The target is a DUF768 domain-containing protein from an unclassified Methylobacterium, possibly just one domain of it.

Target sequence: MAENPSNFVRDWISANVQTDPDQGGDIEARVAEIAEHLTAASREAEIPQDDPELAPDLLRDLIHAAIQPPTHPNHGRSE

The site spans helices near both ends of this sequence and their neighbouring loops. The binder is a helical minibinder of 67 residues.

Starting sequence: SSRASALIELVAQIAQKYAENGGSSRDIPPRIKRILRRIVDRLEKRGDPETRAALEKLKRFIERLLA

Computed backbone of the complex, before any changes:
């Protein structure tokens, strides 16, 4: 059973949310859609939905920051 | 070990992404800076003393990015 909501959210976002260099310009709608998918996944994992760490606003903020690419996508991504 | 520690790690990973790619705090979109600050403030209000100590390190890192 997933007993730790924060671990679930971290793992789900890391696995399912990636930066999108071309978001099509409607980032708010995309973030809201992804947040709904995360909420649905948490329900299927039987995570308590009243946990403050699953607050919709918090989830949207986390997803927004995770999906937004850096200001300067590196021209030839060198690491 | 607390529940907030996992989200703190996630936020740190997100912030590090901007630092590695941009190299400067001024390269981060102002909206993202506000979002990161809001997340940190929310986690700080919910954290126990141990979580707040970890958040202080994260806040300093984000503050440099948000300059």
């Amino acid at each position: 059973m997933a007993e730790n909501p924060s671990n679930f959210v971290r793992d789900w976002i890391s696995a399912n949310v990636q930066t999108d260099p071309d978001q099509g310009g409607d980032i708010e709608a995309r973030v809201a859609e992804i947040a709904e998918h995360l909420t649905a996944a948490s329900r299927e994992a039987e995570i308590p939905q009243d946990d403050p760490e699953l607050a919709p606003d918090l989830l949207r903020d986390l997803i927004h920051a995770a999906i937004q690419p850096p200001t300067h996508p590196n021209h030839g991504r060198s690491e | 070990s607390s529940r907030a520690s996992a989200l703190i790690e996630l936020v740190a990973q997100i912030a590090q992404k901007y630092a590695e790619n941009g190299g400067s705090s001024r390269d981060i979109p102002p909206r993202i800076k506000r979002i990161l600050r809001r997340i940190v403030d929310r986690l700080e209000k919910r954290g126990d003393p141990e979580t707040r100590a970890a958040l202080e390190k994260l806040k300093r890192f984000i503050e440099r990015l948000l300059a």

All structures and shifts in binding described here are computed, and none has been checked by experiment. Each design makes changes to the parent, meaning the best binder so far.

## Design 1

Q: Binder Leu10 rests on target Arg10 and Ile13, Lys17 meets target Thr19 and Ala66, and Arg31 pairs with target Glu28. How's binding affected by leucine 10 to glutamine, lysine 17 to phenylalanine and arginine 31 to lysine?

A: Negatively, by prediction, so the parent stays. No reliable pose emerges, but polar glutamine may suit the greasy target Ile13 poorly.

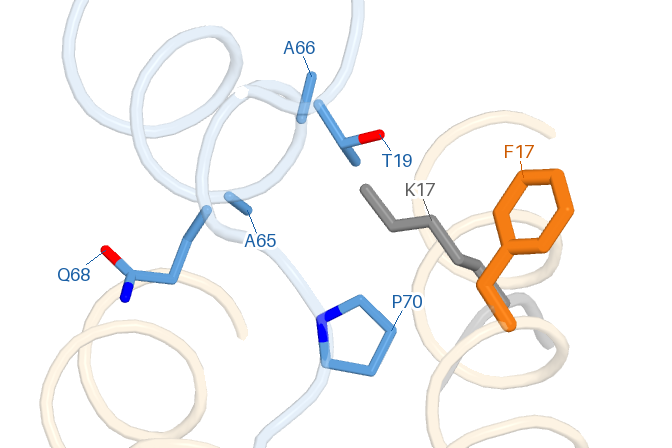
Lysine 17 to phenylalanine, overlaid on the parent's pose near target Thr19 and Ala66, with the old side chain gray, the new orange and target residues blue. Only one of the repeated predictions is pictured each time, with dashes for its possible hydrogen bonds; the text goes by what most predictions agree on, which may be fewer bonds.

## Design 2

Q: Binder Leu10 touches target Arg10 and Ile13, while Ile39 lies against target Leu58, Asp61 and Leu62. How is the thermodynamic favourability of binding affected by leucine 10 to phenylalanine and isoleucine 39 to histidine?

A: It is predicted to drop sharply. The binder cannot be placed confidently; rings may fit badly where branched aliphatic chains sat.

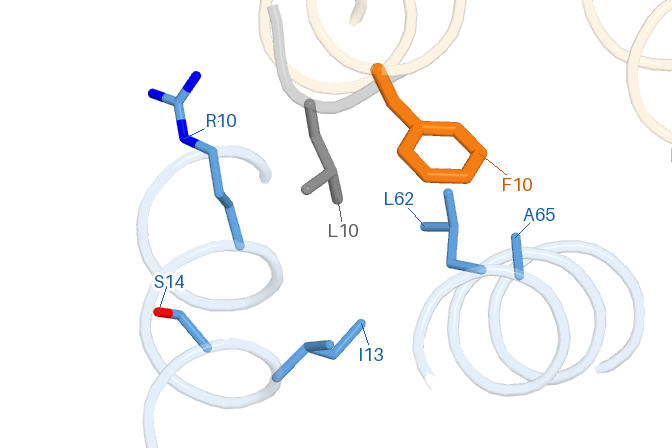
Leucine 10 to phenylalanine, near target Arg10 and Ile13.

## Design 3

Q: Binder Asp27 has no steady contact, and Ile35 touches target Asp61 and His64. Would aspartate 27 to alanine with isoleucine 35 to valine make a stronger or weaker candidate?

A: Far weaker, the prediction suggests. The pose is uncertain, but valine may be too short to preserve the packing.

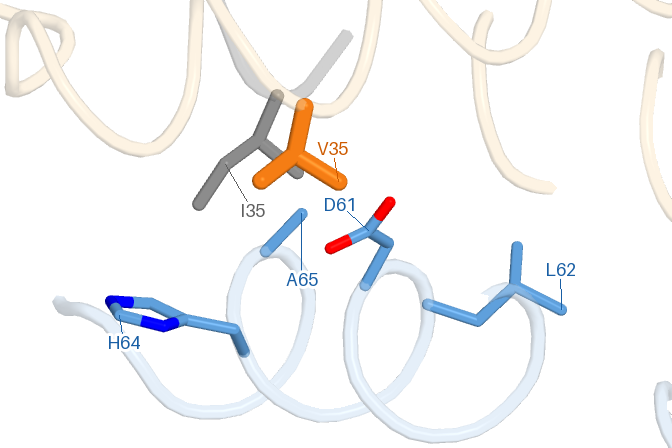
Isoleucine 35 to valine, overlaid near target Asp61 and His64.

## Design 4

Q: Binder Ala4 grazes target Ser6 and Glu53, and Asp27 lacks a steady partner. Briefly: alanine 4 to serine plus aspartate 27 to serine, and binding?

A: Predicted to improve, making this the parent. Ser4 hydrogen-bonds to target Glu53, and Ser27 brushes target Pro70 and Thr71. The new bond may help, though neither change is tested alone.

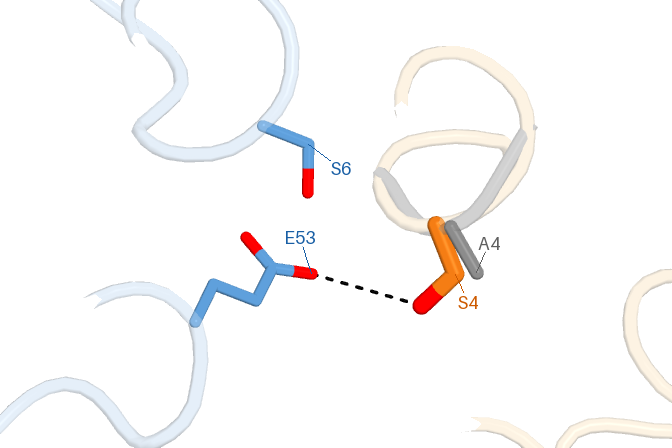
Alanine 4 to serine, near target Ser6 and Glu53.

## Design 5

Q: Binder Ser4 bonds to target Glu53, Arg26 has no lasting contact, and Ser27 skims target Pro70 and Thr71. How's binding affected by serine 4 to glutamate, arginine 26 to lysine and serine 27 to aspartate?

A: Very negatively, as modelled, with no dependable pose. Glutamate may repel target Glu53, to which serine donates a hydrogen bond.

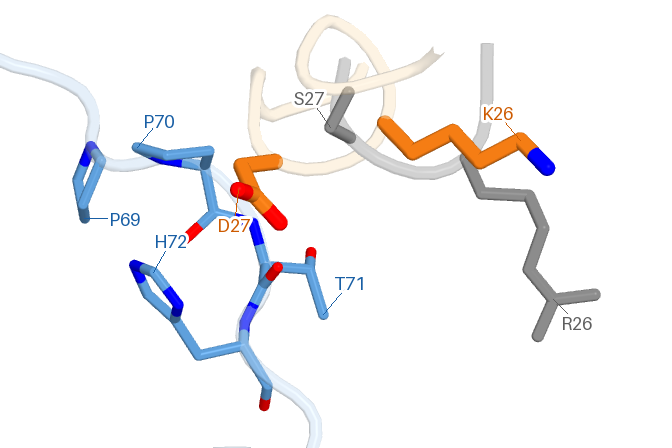
Serine 27 to aspartate and arginine 26 to lysine, overlaid near target Pro70 and Thr71.

## Design 6

Q: Binder Ser4 bonds to target Glu53, and Ala6 nestles against target Ser6, Asn7 and Arg10. How does the favourability of binding respond to serine 4 to histidine and alanine 6 to lysine?

A: Computed favourability falls steeply. Placement is unresolved, but the larger side chains may crowd the target helix.

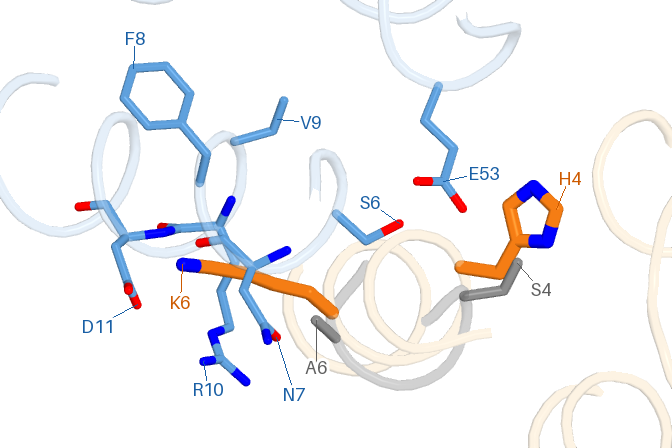
Alanine 6 to lysine and serine 4 to histidine, overlaid near target Ser6, Arg10 and Glu53.

## Design 7

Q: Binder Ala6 touches target Ser6, Asn7 and Arg10. Tyr18 hydrogen-bonds to the backbone of target Ala65 and Gln68 and leans on target Pro70. Would alanine 6 to glycine with tyrosine 18 to phenylalanine be stronger or weaker?

A: Much weaker, by prediction. No trustworthy pose results, and the contacts do not settle why.

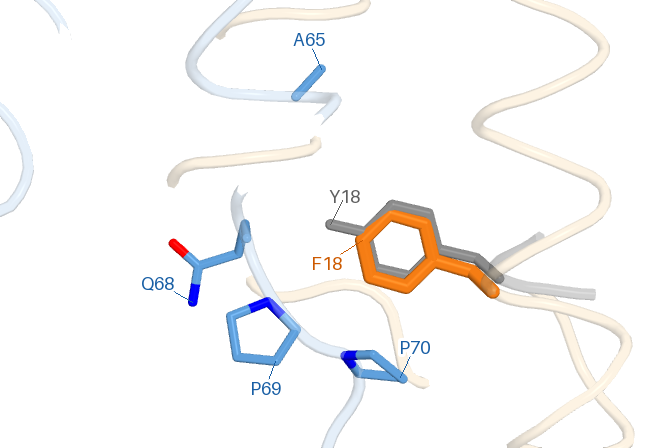
Tyrosine 18 to phenylalanine, overlaid near target Ala65, Gln68 and Pro70.

## Design 8

Q: Binder Leu7 contacts target Ser6, Val9 and Glu53, while Tyr18 and Pro29 both meet target Gln68. Briefly: leucine 7 to valine, tyrosine 18 to serine, proline 29 to alanine, and binding?

A: Severely impaired, as computed. The arrangement is unclear, but all three side chains shrink, probably sacrificing packing.

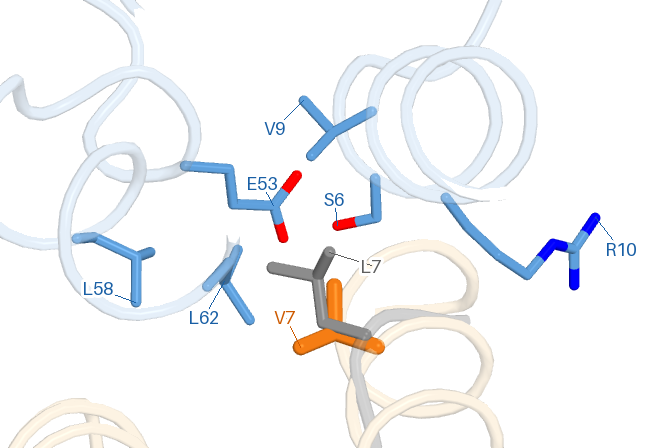
Leucine 7 to valine, overlaid near target Ser6, Val9 and Glu53.

## Design 9

Q: Binder Arg3 and Ala6 both contact target Ser6, and Ile14 covers target Ala65 and Ala66. How's binding affected by arginine 3 to serine, alanine 6 to serine and isoleucine 14 to aspartate?

A: Very negatively, the model suggests, and no firm pose appears. Burying a charge against two alanines is probably costly.

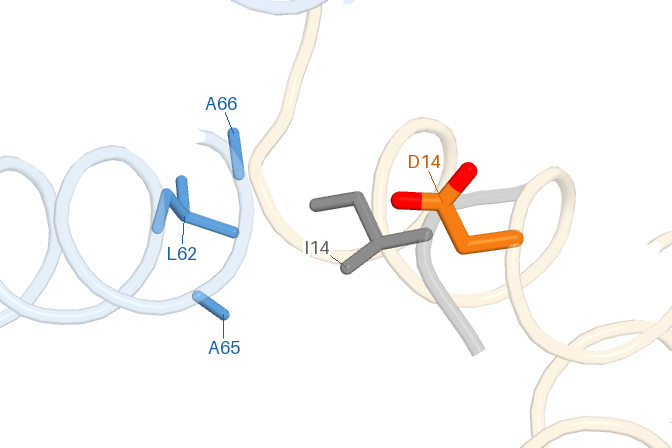
Isoleucine 14 to aspartate, overlaid near target Ala65 and Ala66.

## Design 10

Q: Binder Leu10 meets target Arg10 and Ile13, Lys17 currently lacks steady contact, and Ile35 meets target Asp61 and His64. What happens to binding favourability with leucine 10 to valine, lysine 17 to tyrosine and isoleucine 35 to threonine?

A: It is expected to fall greatly. The pose is doubtful; shortening two hydrophobic contacts may leave gaps.

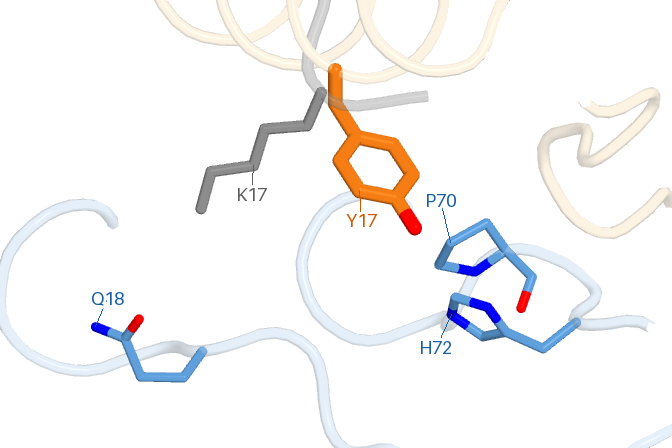
Lysine 17 to tyrosine, overlaid near target Gln18, Pro70 and His72.

## Design 11

Q: Binder Ile39 sits on target Leu58, Asp61 and Leu62, and Arg46 on target Pro52 and Glu53. Would isoleucine 39 to arginine with arginine 46 to tryptophan be a stronger or weaker candidate?

A: Far weaker, as modelled, with no settled placement. The target's leucines probably prefer a nonpolar neighbour.

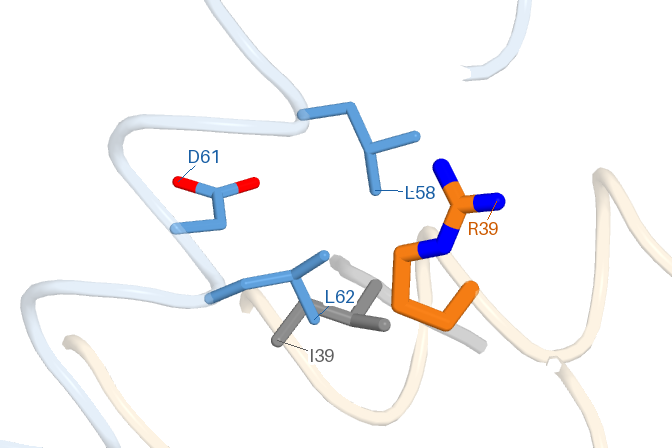
Isoleucine 39 to arginine, near target Leu58, Asp61 and Leu62.

## Design 12

Q: Binder Ala6 touches target Ser6, Asn7 and Arg10, and Ile32 touches target His64 and Gln68. Briefly: alanine 6 to glycine plus isoleucine 32 to threonine, and binding?

A: Predicted binding improves, and both changes carry forward. Gly6 makes backbone hydrogen bonds with target Ser6 and Asn7, binder Ser4 and Leu7 gain them with target Ser6, and Thr32 grazes target Gln68. Glycine may allow a closer approach, although design 7 suggests that any benefit depends on the accompanying changes.

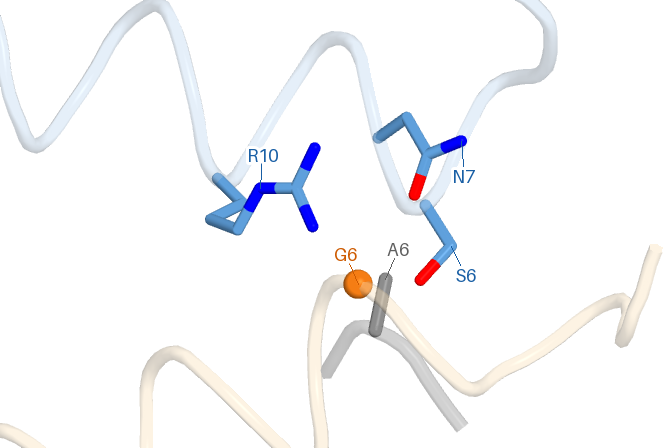
Alanine 6 to glycine, near target Ser6, Asn7 and Arg10.

## Design 13

Q: Binder Arg3 brushes target Asn4, Ser6 and Glu53, Leu10 meets target Arg10 and Ile13, and Arg42 pairs with target Asp57. How's binding affected by arginine 3 to glutamine, leucine 10 to valine and arginine 42 to tryptophan?

A: Very negatively, by prediction. No convincing pose forms; a lost salt bridge and valine's shorter reach could both contribute.

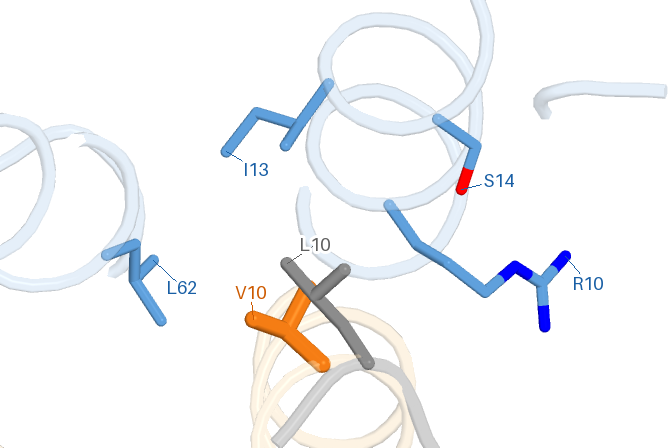
Leucine 10 to valine, overlaid near target Arg10 and Ile13.

## Design 14

Q: Binder Tyr18 bonds to target Gln68's backbone, Arg46 now pairs with target Asp51, and Lys57 has no steady contact. How is binding favourability affected by tyrosine 18 to phenylalanine, arginine 46 to leucine and lysine 57 to arginine?

A: It goes up in the model, giving a new parent. Phe18 lies against target Gln68 and Pro70, Leu46 meets target Pro52, and Arg57 remains unengaged. Nonpolar packing on the prolines may outweigh the losses, which include binder Ser4's bond to target Glu53 and binder Ile39's contact with target Leu58.

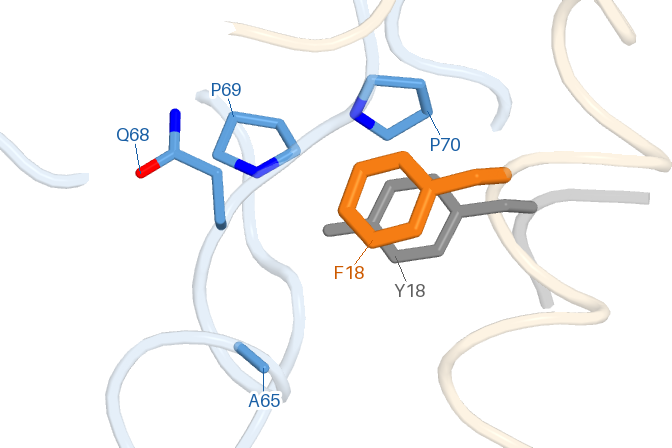
Tyrosine 18 to phenylalanine, near target Gln68 and Pro70.

## Design 15

Q: Binder Arg31 and Arg42 form salt bridges with target Glu28 and Asp57 respectively, while Ala53 has no regular partner. Would arginine 31 to lysine, arginine 42 to asparagine and alanine 53 to arginine make a stronger or weaker candidate?

A: Much weaker, as computed. The geometry is uncertain, but short, neutral asparagine cannot keep the salt bridge, a plausible cause.

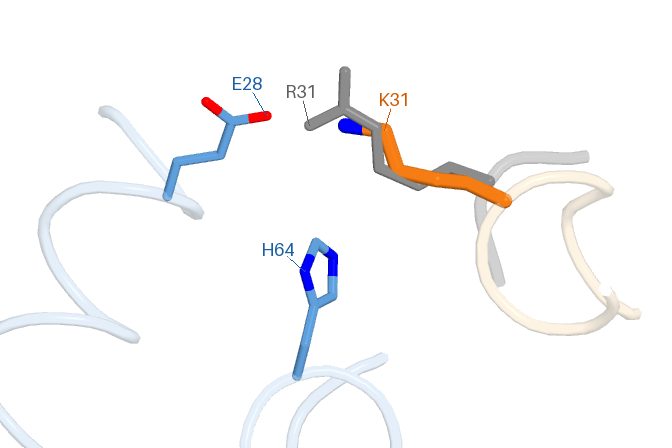
Arginine 31 to lysine, overlaid near target Glu28 and His64.

## Design 16

Q: Binder Leu7 touches target Ser6, Val9 and Glu53, Ile14 covers target Ala65 and Ala66, and Leu46 meets target Pro52. Briefly: leucine 7 to methionine, isoleucine 14 to serine, leucine 46 to tyrosine, and binding?

A: Predicted to suffer badly, without a clear pose. As in design 9, a polar residue at position 14 may forfeit hydrophobic packing.

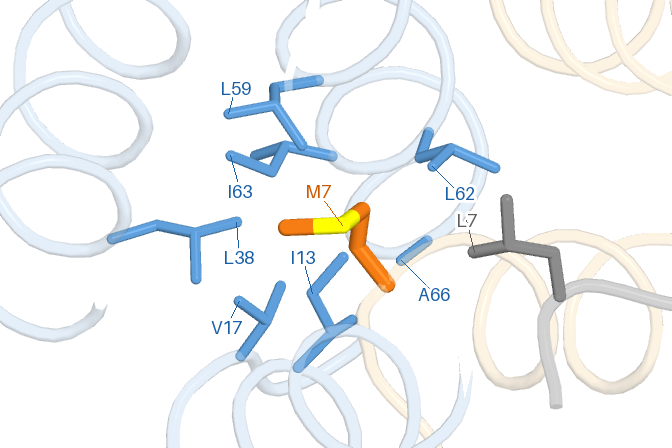
Leucine 7 to methionine, overlaid near target Ile13, Leu59 and Leu62.

## Design 17

Q: Binder Ser5 skims target Ser6 and Asn7, Arg31 engages target Glu28 and His64, and Thr51 lacks steady contact. How's binding affected by serine 5 to alanine, arginine 31 to lysine and threonine 51 to serine?

A: Positively, by prediction, and the changes are kept. Lys31 preserves both contacts, Ala5 and Ser51 have no steady partner, and binder Gly6 and Leu7 lose their backbone bonds to the target. The contacts do not explain the gain.

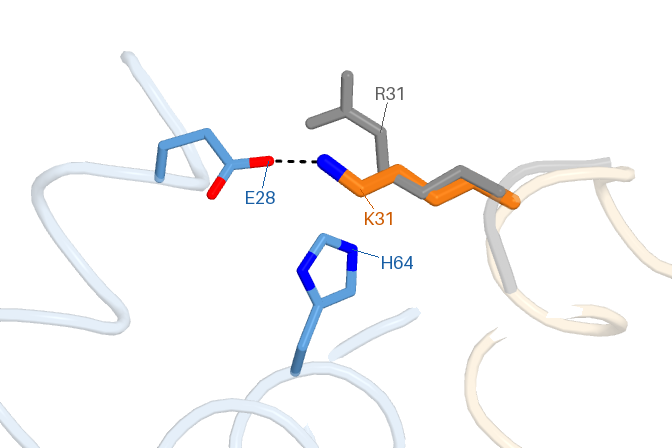
Arginine 31 to lysine, near target Glu28 and His64.

## What the target wants

Design 17 is the best overall, with predicted binding far better than the start. It accumulates the changes of designs 4, 12, 14 and 17.

Final sequence: SSRSAGLIELVAQIAQKFAENGGSSRSIPPKTKRILRRIVDRLEKLGDPESRAALERLKRFIERLLA

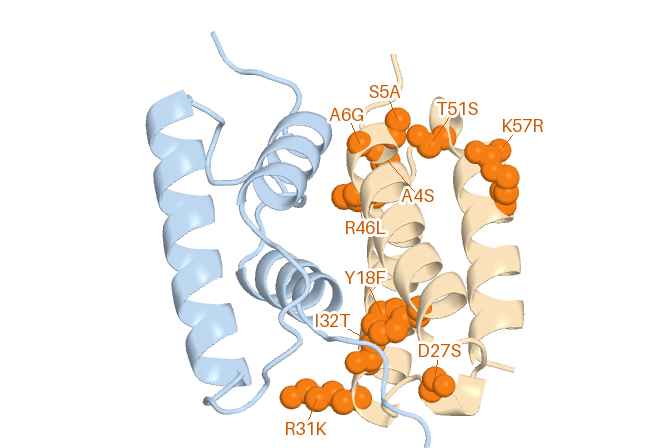
The final complex, with the target pale blue, the binder pale orange and side chains that differ from the start as orange spheres.

The predictions favor aliphatic side chains along two binder helices: Leu7 against target Val9, Leu10 against target Ile13, Ile14 over target Ala65 and Ala66, Ile35 by target His64, and Ile39 by target Leu62. At the edges, binder Phe18 and Leu46 give target Pro70 and Pro52 nonpolar partners.

Around this core they favor complementary charges, with binder Glu9, Lys31, Arg38 and Arg42 pairing with target Arg10, Glu28, Asp61 and Asp57 respectively. Binder Lys17 adds hydrogen bonds to the target backbone, and small residues suit binder positions 4, 6 and 27.

They disfavor shorter or polar core residues, bulk at positions 4 and 6, and losing Arg42. Because every design combines changes, these preferences for single positions remain inferences.